# Side-chain changes in a minibinder against an ascorbate-specific EIIA protein

A methionine sits among leucines and glutamates on a helix of the target, the ascorbate-specific PTS system EIIA component. An 89-residue minibinder lays its first helix across this residue and the neighboring loops. Every structure and binding effect described here is predicted by computation, not measured.

Target sequence: MILVLKKILDKSYYSFHESFDDWREAIKASYVPFLKNGIVNDFYVDAVIKSVEEYGPYIVLMKDIAMPHSNVNEDWCKETSIAFMKVKKPVIFDPNDSEKQARLFFSLSIRDNEEHIKNLQGLMEVLENEELVSELLEADNEQEFRKIVDKYK

Starting binder sequence: SKEHEDRINARVAKILIKYLKFRIKQVKRKLKNGEAPAKFLLKQVREIKNMIDDALKAEWPGTREVLVELQKKADKLEKAVEVVYAEEQ

Predicted starting complex, target first:
Amino acid sequence: MILVLKKILDKSYYSFHESFDDWREAIKASYVPFLKNGIVNDFYVDAVIKSVEEYGPYIVLMKDIAMPHSNVNEDWCKETSIAFMKVKKPVIFDPNDSEKQARLFFSLSIRDNEEHIKNLQGLMEVLENEELVSELLEADNEQEFRKIVDKYK
Amino acid sequence: SKEHEDRINARVAKILIKYLKFRIKQVKRKLKNGEAPAKFLLKQVREIKNMIDDALKAEWPGTREVLVELQKKADKLEKAVEVVYAEEQ
Repeated sequence: MILVLKKILDKSYYSFHESFDDWREAIKASYVPFLKNGIVNDFYVDAVIKSVEEYGPYIVLMKDIAMPHSNVNEDWCKETSIAFMKVKKPVIFDPNDSEKQARLFFSLSIRDNEEHIKNLQGLMEVLENEELVSELLEADNEQEFRKIVDKYK
Repeated sequence: SKEHEDRINARVAKILIKYLKFRIKQVKRKLKNGEAPAKFLLKQVREIKNMIDDALKAEWPGTREVLVELQKKADKLEKAVEVVYAEEQ
């Protein structure tokens, strides 16, 4: 049922970290699975960071949850995909706004519009499930993440 | 269920529309400030237009008016970018 998490698990597009002092480091870390697999290059990640610097933390969907994303560029991105990162301590995007912090990162690469919409639908299925989100917020490693994915399959 | 699907799609539509507005604003600013080649911005606008078209085809309840407005904005922006592109040639 929650196919987007199954896809993330099967492709190993996930990571777990204790904390980041700088949200730029958090965004870069959230894209490492894509960088290692040649899905995006450093220019794509830089574009995400510069967009947040320019426009503020538009990527924070709600407290605890960020969705890094940027412009489509065929030269910098080879496929539409989604990655998951959990950070144990909140990453602060704006010290003056407590709603602008995140522990869950659903980082997007966007090349194909149709597949992007499907990934957004899958992500909204996850975010609508409050129990699932609570469990994801408490997961700190691959084994815990796998158990959650298997439970909500 | 139909109700579940409608709820999910309402949230997707909200996020997508917000993203499209952001993308249009970003292209406008880059065009105004000369921050990227017009050729690249033209490609961006056309991708934005394709996303708007796909969203209109989905016929999600309550989205048509705002998406048509965005379509008009994207069409106008494309023409503005095309002028700058022609000047760069």

Each variant makes one change to the binder and is compared with the working design, the best design up to that point.

## R7A

Binder R7, in helix 1, lies against target E128 and forms a salt bridge with it. What happens when it is shortened to alanine?

Prediction: Predicted affinity is much lower, and the binder has no reliable placement. Alanine has neither the reach nor the charge to pair with E128, which probably explains the loss.

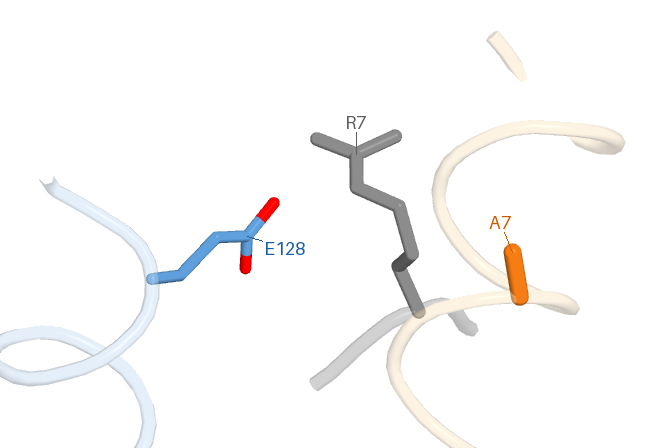
R7A overlaid on the earlier pose near target E128, with the old side chain gray, the new one orange and target residues blue. Here and below, any dashes link polar atoms that lie close in one sampled model; the text follows the consensus of the predictions, so the two can differ.

## I15Y

Binder I15, in helix 1, rests on target M124. How does a larger, aromatic tyrosine fare?

Prediction: Predicted affinity is about the same, so I15 stays. The tyrosine contacts target M67, H69 and L120 and hydrogen-bonds to H69. Target E128 gains a salt bridge with binder R11 but loses its packing against binder R7. The new contacts seem to offset those given up.

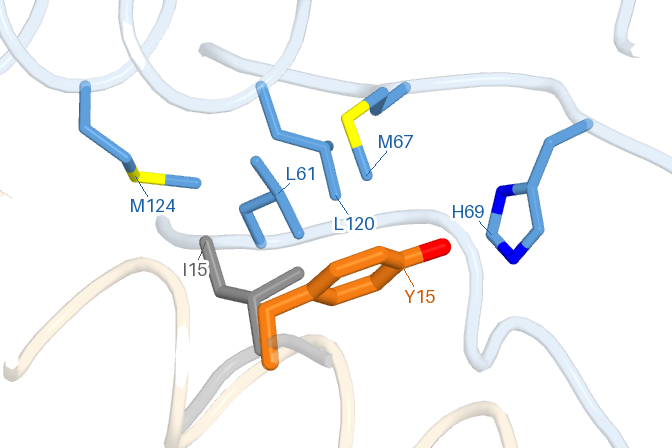
I15Y among target L61, M67, H69, L120 and M124.

## Q44M

Binder Q44, in helix 2, makes no consistent contact with the target. What does nonpolar methionine do here?

Prediction: The variant has lower predicted affinity, and its position on the target is uncertain. The contacts do not explain this result.

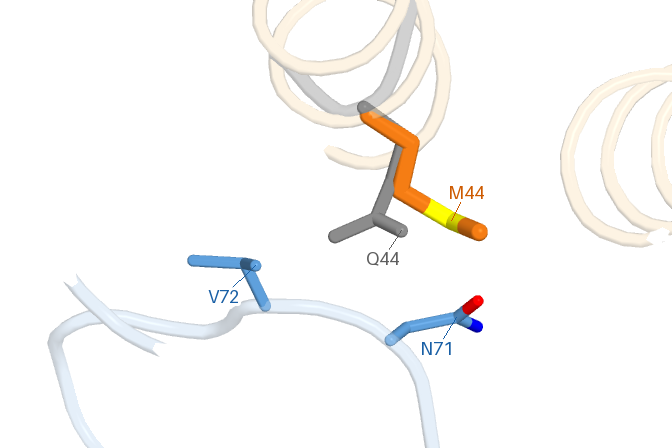
Q44M superimposed on the earlier pose, beside target N71 and V72.

## K43Y

Binder K43, in helix 2, leans on target E74 and forms a salt bridge with it. What follows from an uncharged tyrosine?

Prediction: Predicted affinity is lower. The binder sits differently, with the tyrosine against target Y55 and Y58. These aromatic contacts apparently do not compensate for removing a positive charge near E74.

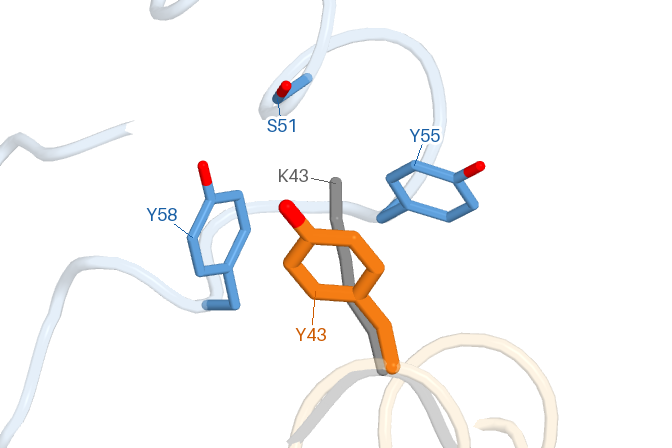
K43Y with the old binder overlaid on the new pose, near target S51, Y55 and Y58.

## N50L

Binder N50, in helix 2, only grazes target N113. How does leucine, similar in size but nonpolar, compare?

Prediction: Leucine gives lower predicted affinity and no well-defined complex. A polar amide may suit the surroundings of N113 better, though so faint a contact is thin evidence.

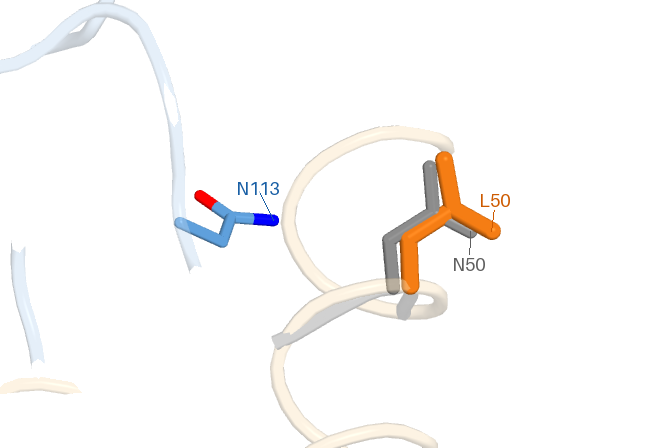
N50L placed on the earlier pose, next to target N113.

## V12T

Binder V12, in helix 1, nestles among target L120, Q121 and M124. Threonine keeps its shape but swaps a methyl for a hydroxyl. What is the effect?

Prediction: Predicted affinity is far lower, with no dependable binding arrangement. The likely cost is burying a hydroxyl against leucine and methionine, which cannot replace its hydrogen bonds to water.

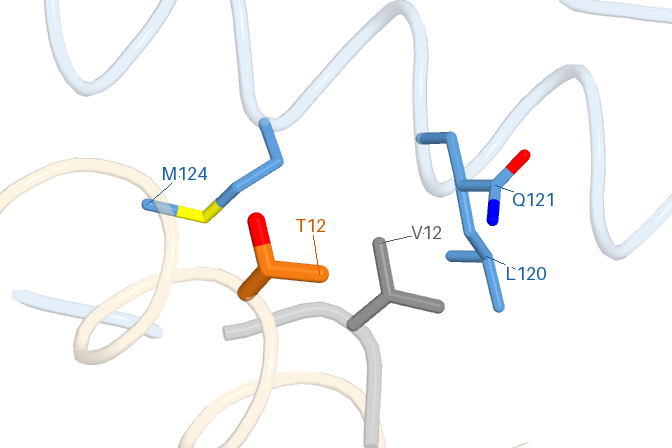
V12T with target L120, Q121 and M124.

## R11W

Binder R11, in helix 1, stretches along target M124, L127 and E128. What does tryptophan do in its place?

Prediction: This variant's predicted affinity is much lower, and the binder cannot be placed with confidence. A broad, rigid ring may not fit where a slender, flexible chain does.

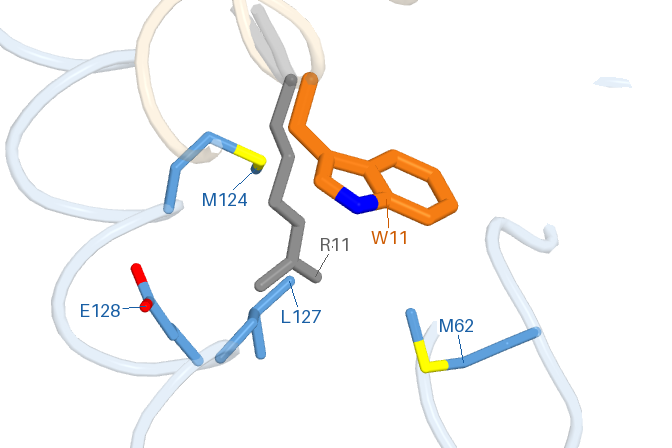
R11W overlaid on the earlier pose, with target M62, M124, L127 and E128.

## K30Q

Binder K30, in helix 1, has no lasting contact with the target. What happens when neutral glutamine replaces it?

Prediction: Predicted affinity is far lower, and no clear pose emerges. No direct contact accounts for this. The lysine might contribute longer-range attraction or support the binder's own fold.

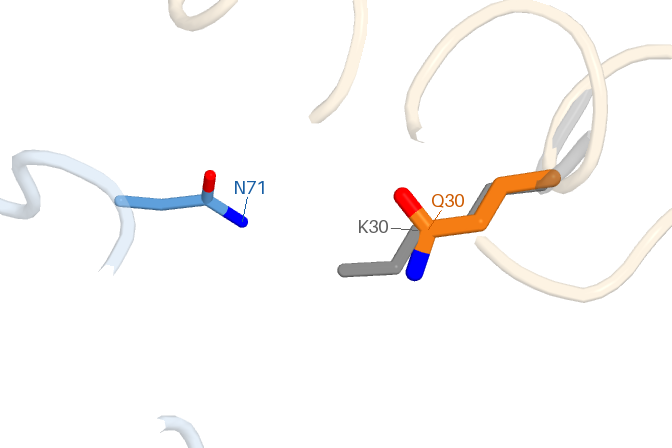
K30Q superimposed on the earlier pose, near target N71.

## Q44W

Binder Q44, in helix 2, lacks a regular partner on the target. How does a bulky tryptophan fare there?

Prediction: As with methionine, predicted affinity is lower and the placement is uncertain. Both results suggest a preference for a polar residue, although the contacts offer no reason.

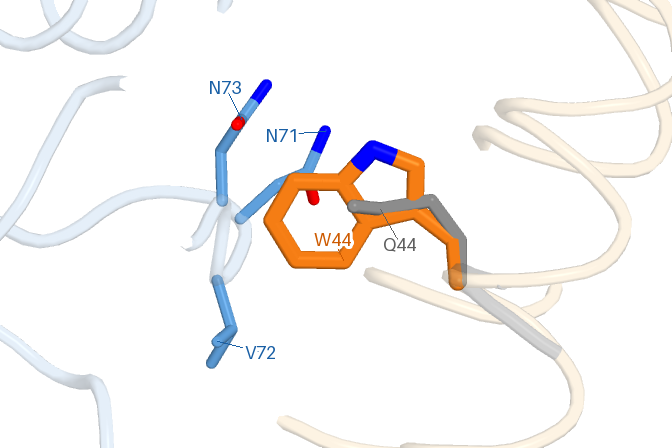
Q44W placed on the earlier pose, beside target N71, V72 and N73.

## I8T

Binder I8, in helix 1, fits against target Q121, M124, E125 and E128. What comes of a smaller, more polar threonine?

Prediction: Much lower predicted affinity results, without a trustworthy pose. Isoleucine probably covers M124 and the carbon portions of the surrounding polar side chains in a way threonine cannot.

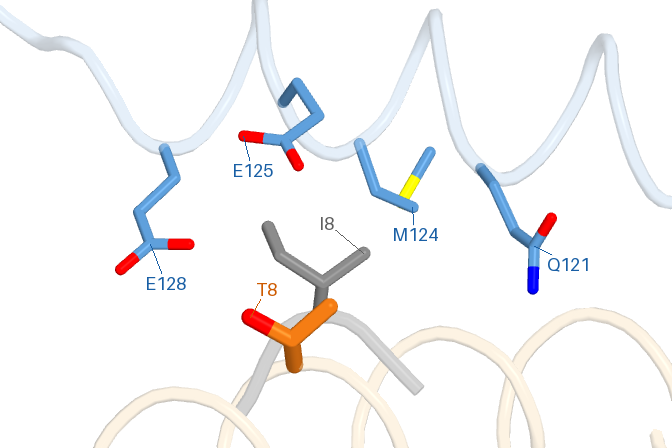
I8T overlaid on the earlier pose, with target Q121, M124, E125 and E128.

## K43R

Binder K43, in helix 2, pairs with target E74. Arginine carries the same charge on a longer side chain. Does the difference matter?

Prediction: Predicted affinity is essentially unchanged, and K43 stays. The arginine only brushes E74, while binder R11 gains a salt bridge with target E128. Taken with K43Y, this suggests that a positive charge here may matter more than a particular salt bridge.

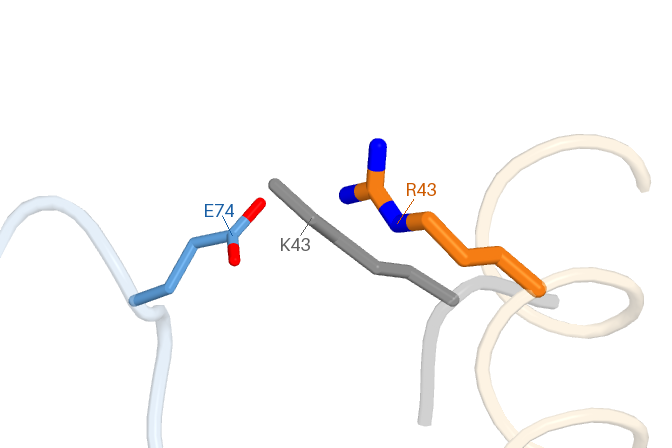
K43R beside target E74.

## I15S

Binder I15, in helix 1, touches target M124. What is the effect of a small, polar serine?

Prediction: With serine, predicted affinity is far lower and the complex is poorly defined. Since tyrosine is tolerated, the position seems to need enough bulk to cover nonpolar target surface, without requiring one exact shape.

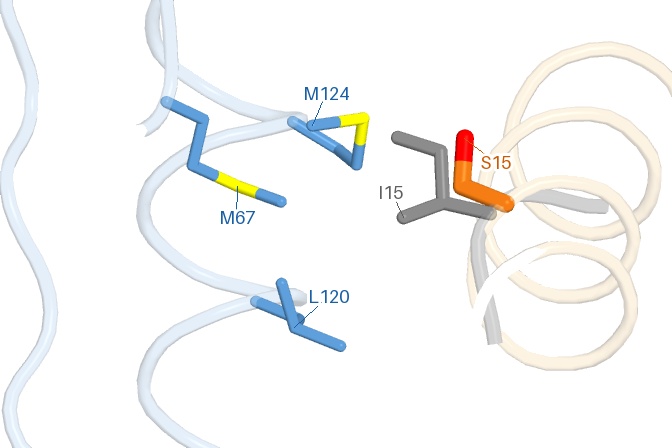
I15S superimposed on the earlier pose, with target M67, L120 and M124.

## D54L

Binder D54, in helix 2, makes only glancing contact with target N113. What happens when leucine replaces this acidic residue?

Prediction: Predicted affinity is much higher, and this variant becomes the working design. The leucine lies against target N113 and E114. Elsewhere, binder Y19 hydrogen-bonds to the backbone of target N71, binder N50 hydrogen-bonds to target N113, and binder M51 meets target H116. Removing a negative charge near E114 while adding nonpolar surface probably lets helix 2 settle against the target.

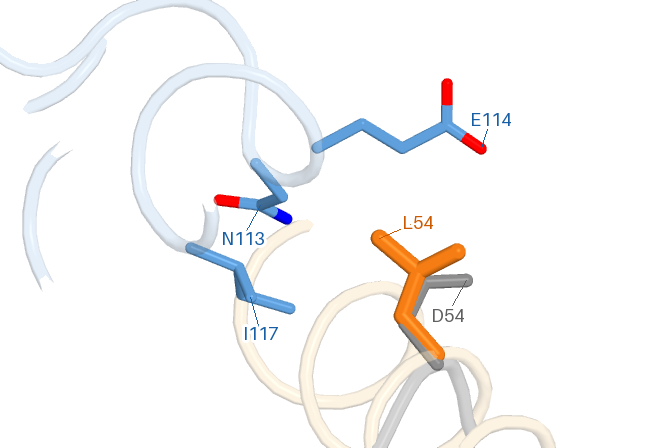
D54L with target N113, E114 and I117.

## F40V

In the working design, which now carries D54L, binder F40 in helix 2 has no persistent target contact. What does a smaller valine do?

Prediction: There is little change in predicted affinity, so F40 remains. Valine also finds no steady partner, and binder R23 loses a hydrogen bond to the backbone of target N71. The aromatic ring appears dispensable in this design.

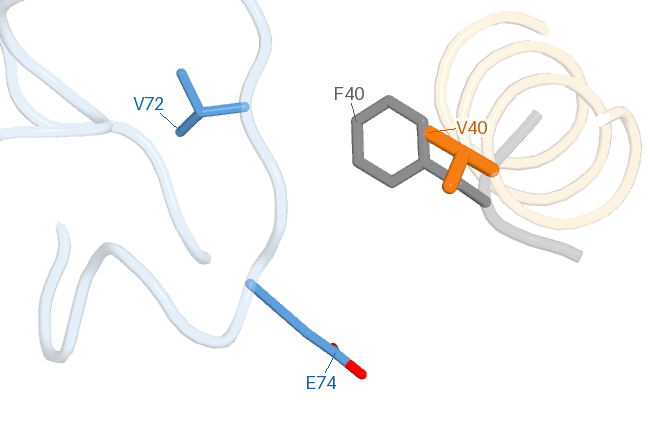
F40V near target V72 and E74.

## F40Y

Binder F40, in helix 2, does not consistently reach the target. Does adding a hydroxyl to its ring make a difference?

Prediction: Predicted affinity again holds about level, and the change is not kept. Tyrosine makes no regular contact either, although binder R23 gains a hydrogen bond to target N71. The position probably tolerates both replacements because it lies at the edge of the interface.

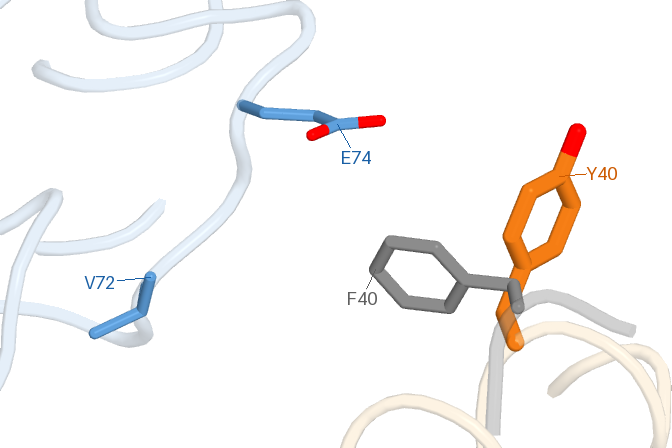
F40Y near target V72 and E74.

## R11M

Binder R11, in helix 1, lies against target M124 and L127 in the working design. How does methionine, flexible but uncharged, compare?

Prediction: The two have similar predicted affinity, so R11 stays. Methionine contacts target M124 and E128. Binder H4 gains a hydrogen bond to E128, binder R7 stops packing against it, and binder Q26 loses a hydrogen bond to target S51. Alongside R11W, made before D54L, this suggests that a slim, flexible chain matters more here than charge.

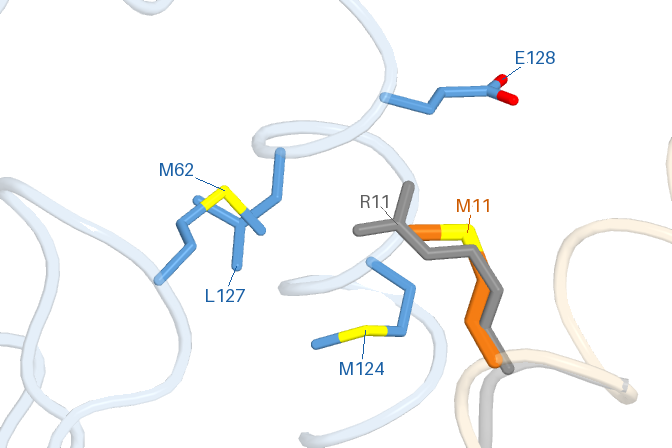
R11M with target M62, M124, L127 and E128.

## Y19D

Binder Y19, in helix 1, covers target H69, S70 and N71 and hydrogen-bonds to the N71 backbone. What follows from a short, negatively charged aspartate?

Prediction: Predicted affinity is higher, and the change joins the working design. The aspartate touches target H69 and hydrogen-bonds to it. Binder L16 gains contact with target L120, while binder R23 loses its hydrogen bond to the target N71 backbone and binder M51 leaves target H116. A carboxylate is a good acceptor for a histidine NH, and the shorter side chain may also let helix 1 fit more closely.

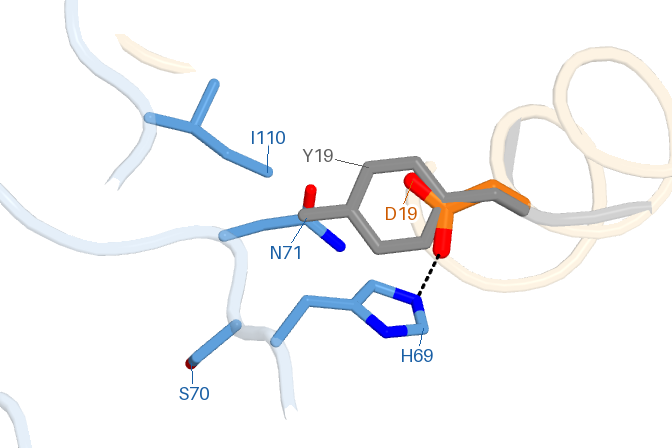
Y19D with target H69, S70, N71 and I110.

## The resulting design

The best design of the series carries D54L and Y19D. Its predicted affinity is much higher than that of the start, and its interface is modelled with confidence.

Final binder sequence: SKEHEDRINARVAKILIKDLKFRIKQVKRKLKNGEAPAKFLLKQVREIKNMIDLALKAEWPGTREVLVELQKKADKLEKAVEVVYAEEQ

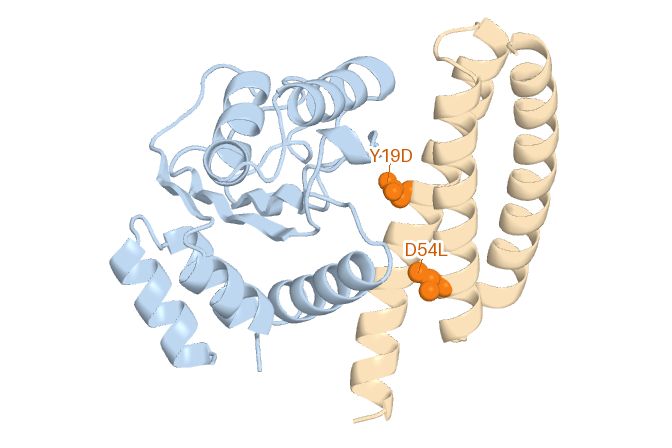
The whole final complex, with the target pale blue, the binder pale orange and the side chains changed by Y19D and D54L as orange spheres.

## What this target wants from a binder

The predictions favor nonpolar cover over target M124 and its neighbors, supplied by binder I8, V12 and I15. Position 15 also accepts tyrosine, and position 11 suits a long, flexible chain such as arginine or methionine. Around this core, they favor positive charges facing the target's glutamates: binder R7 at target E128, and lysine or arginine at binder position 43 near target E74.

The largest predicted gain comes from leucine in place of aspartate at binder position 54, against target N113 and E114. With that leucine present, aspartate at binder position 19 is preferred to tyrosine as a partner for target H69. Binder position 40 is permissive in the variants tried, although F40 does touch target N73 in the final complex.

In the binder, the predictions argue against small polar residues at positions 8, 12 and 15, alanine at 7, tryptophan at 11, tyrosine at 43, and hydrophobic replacements at 44 and 50. They also favor keeping K30, a reminder that a residue with no steady target contact is not necessarily free to change.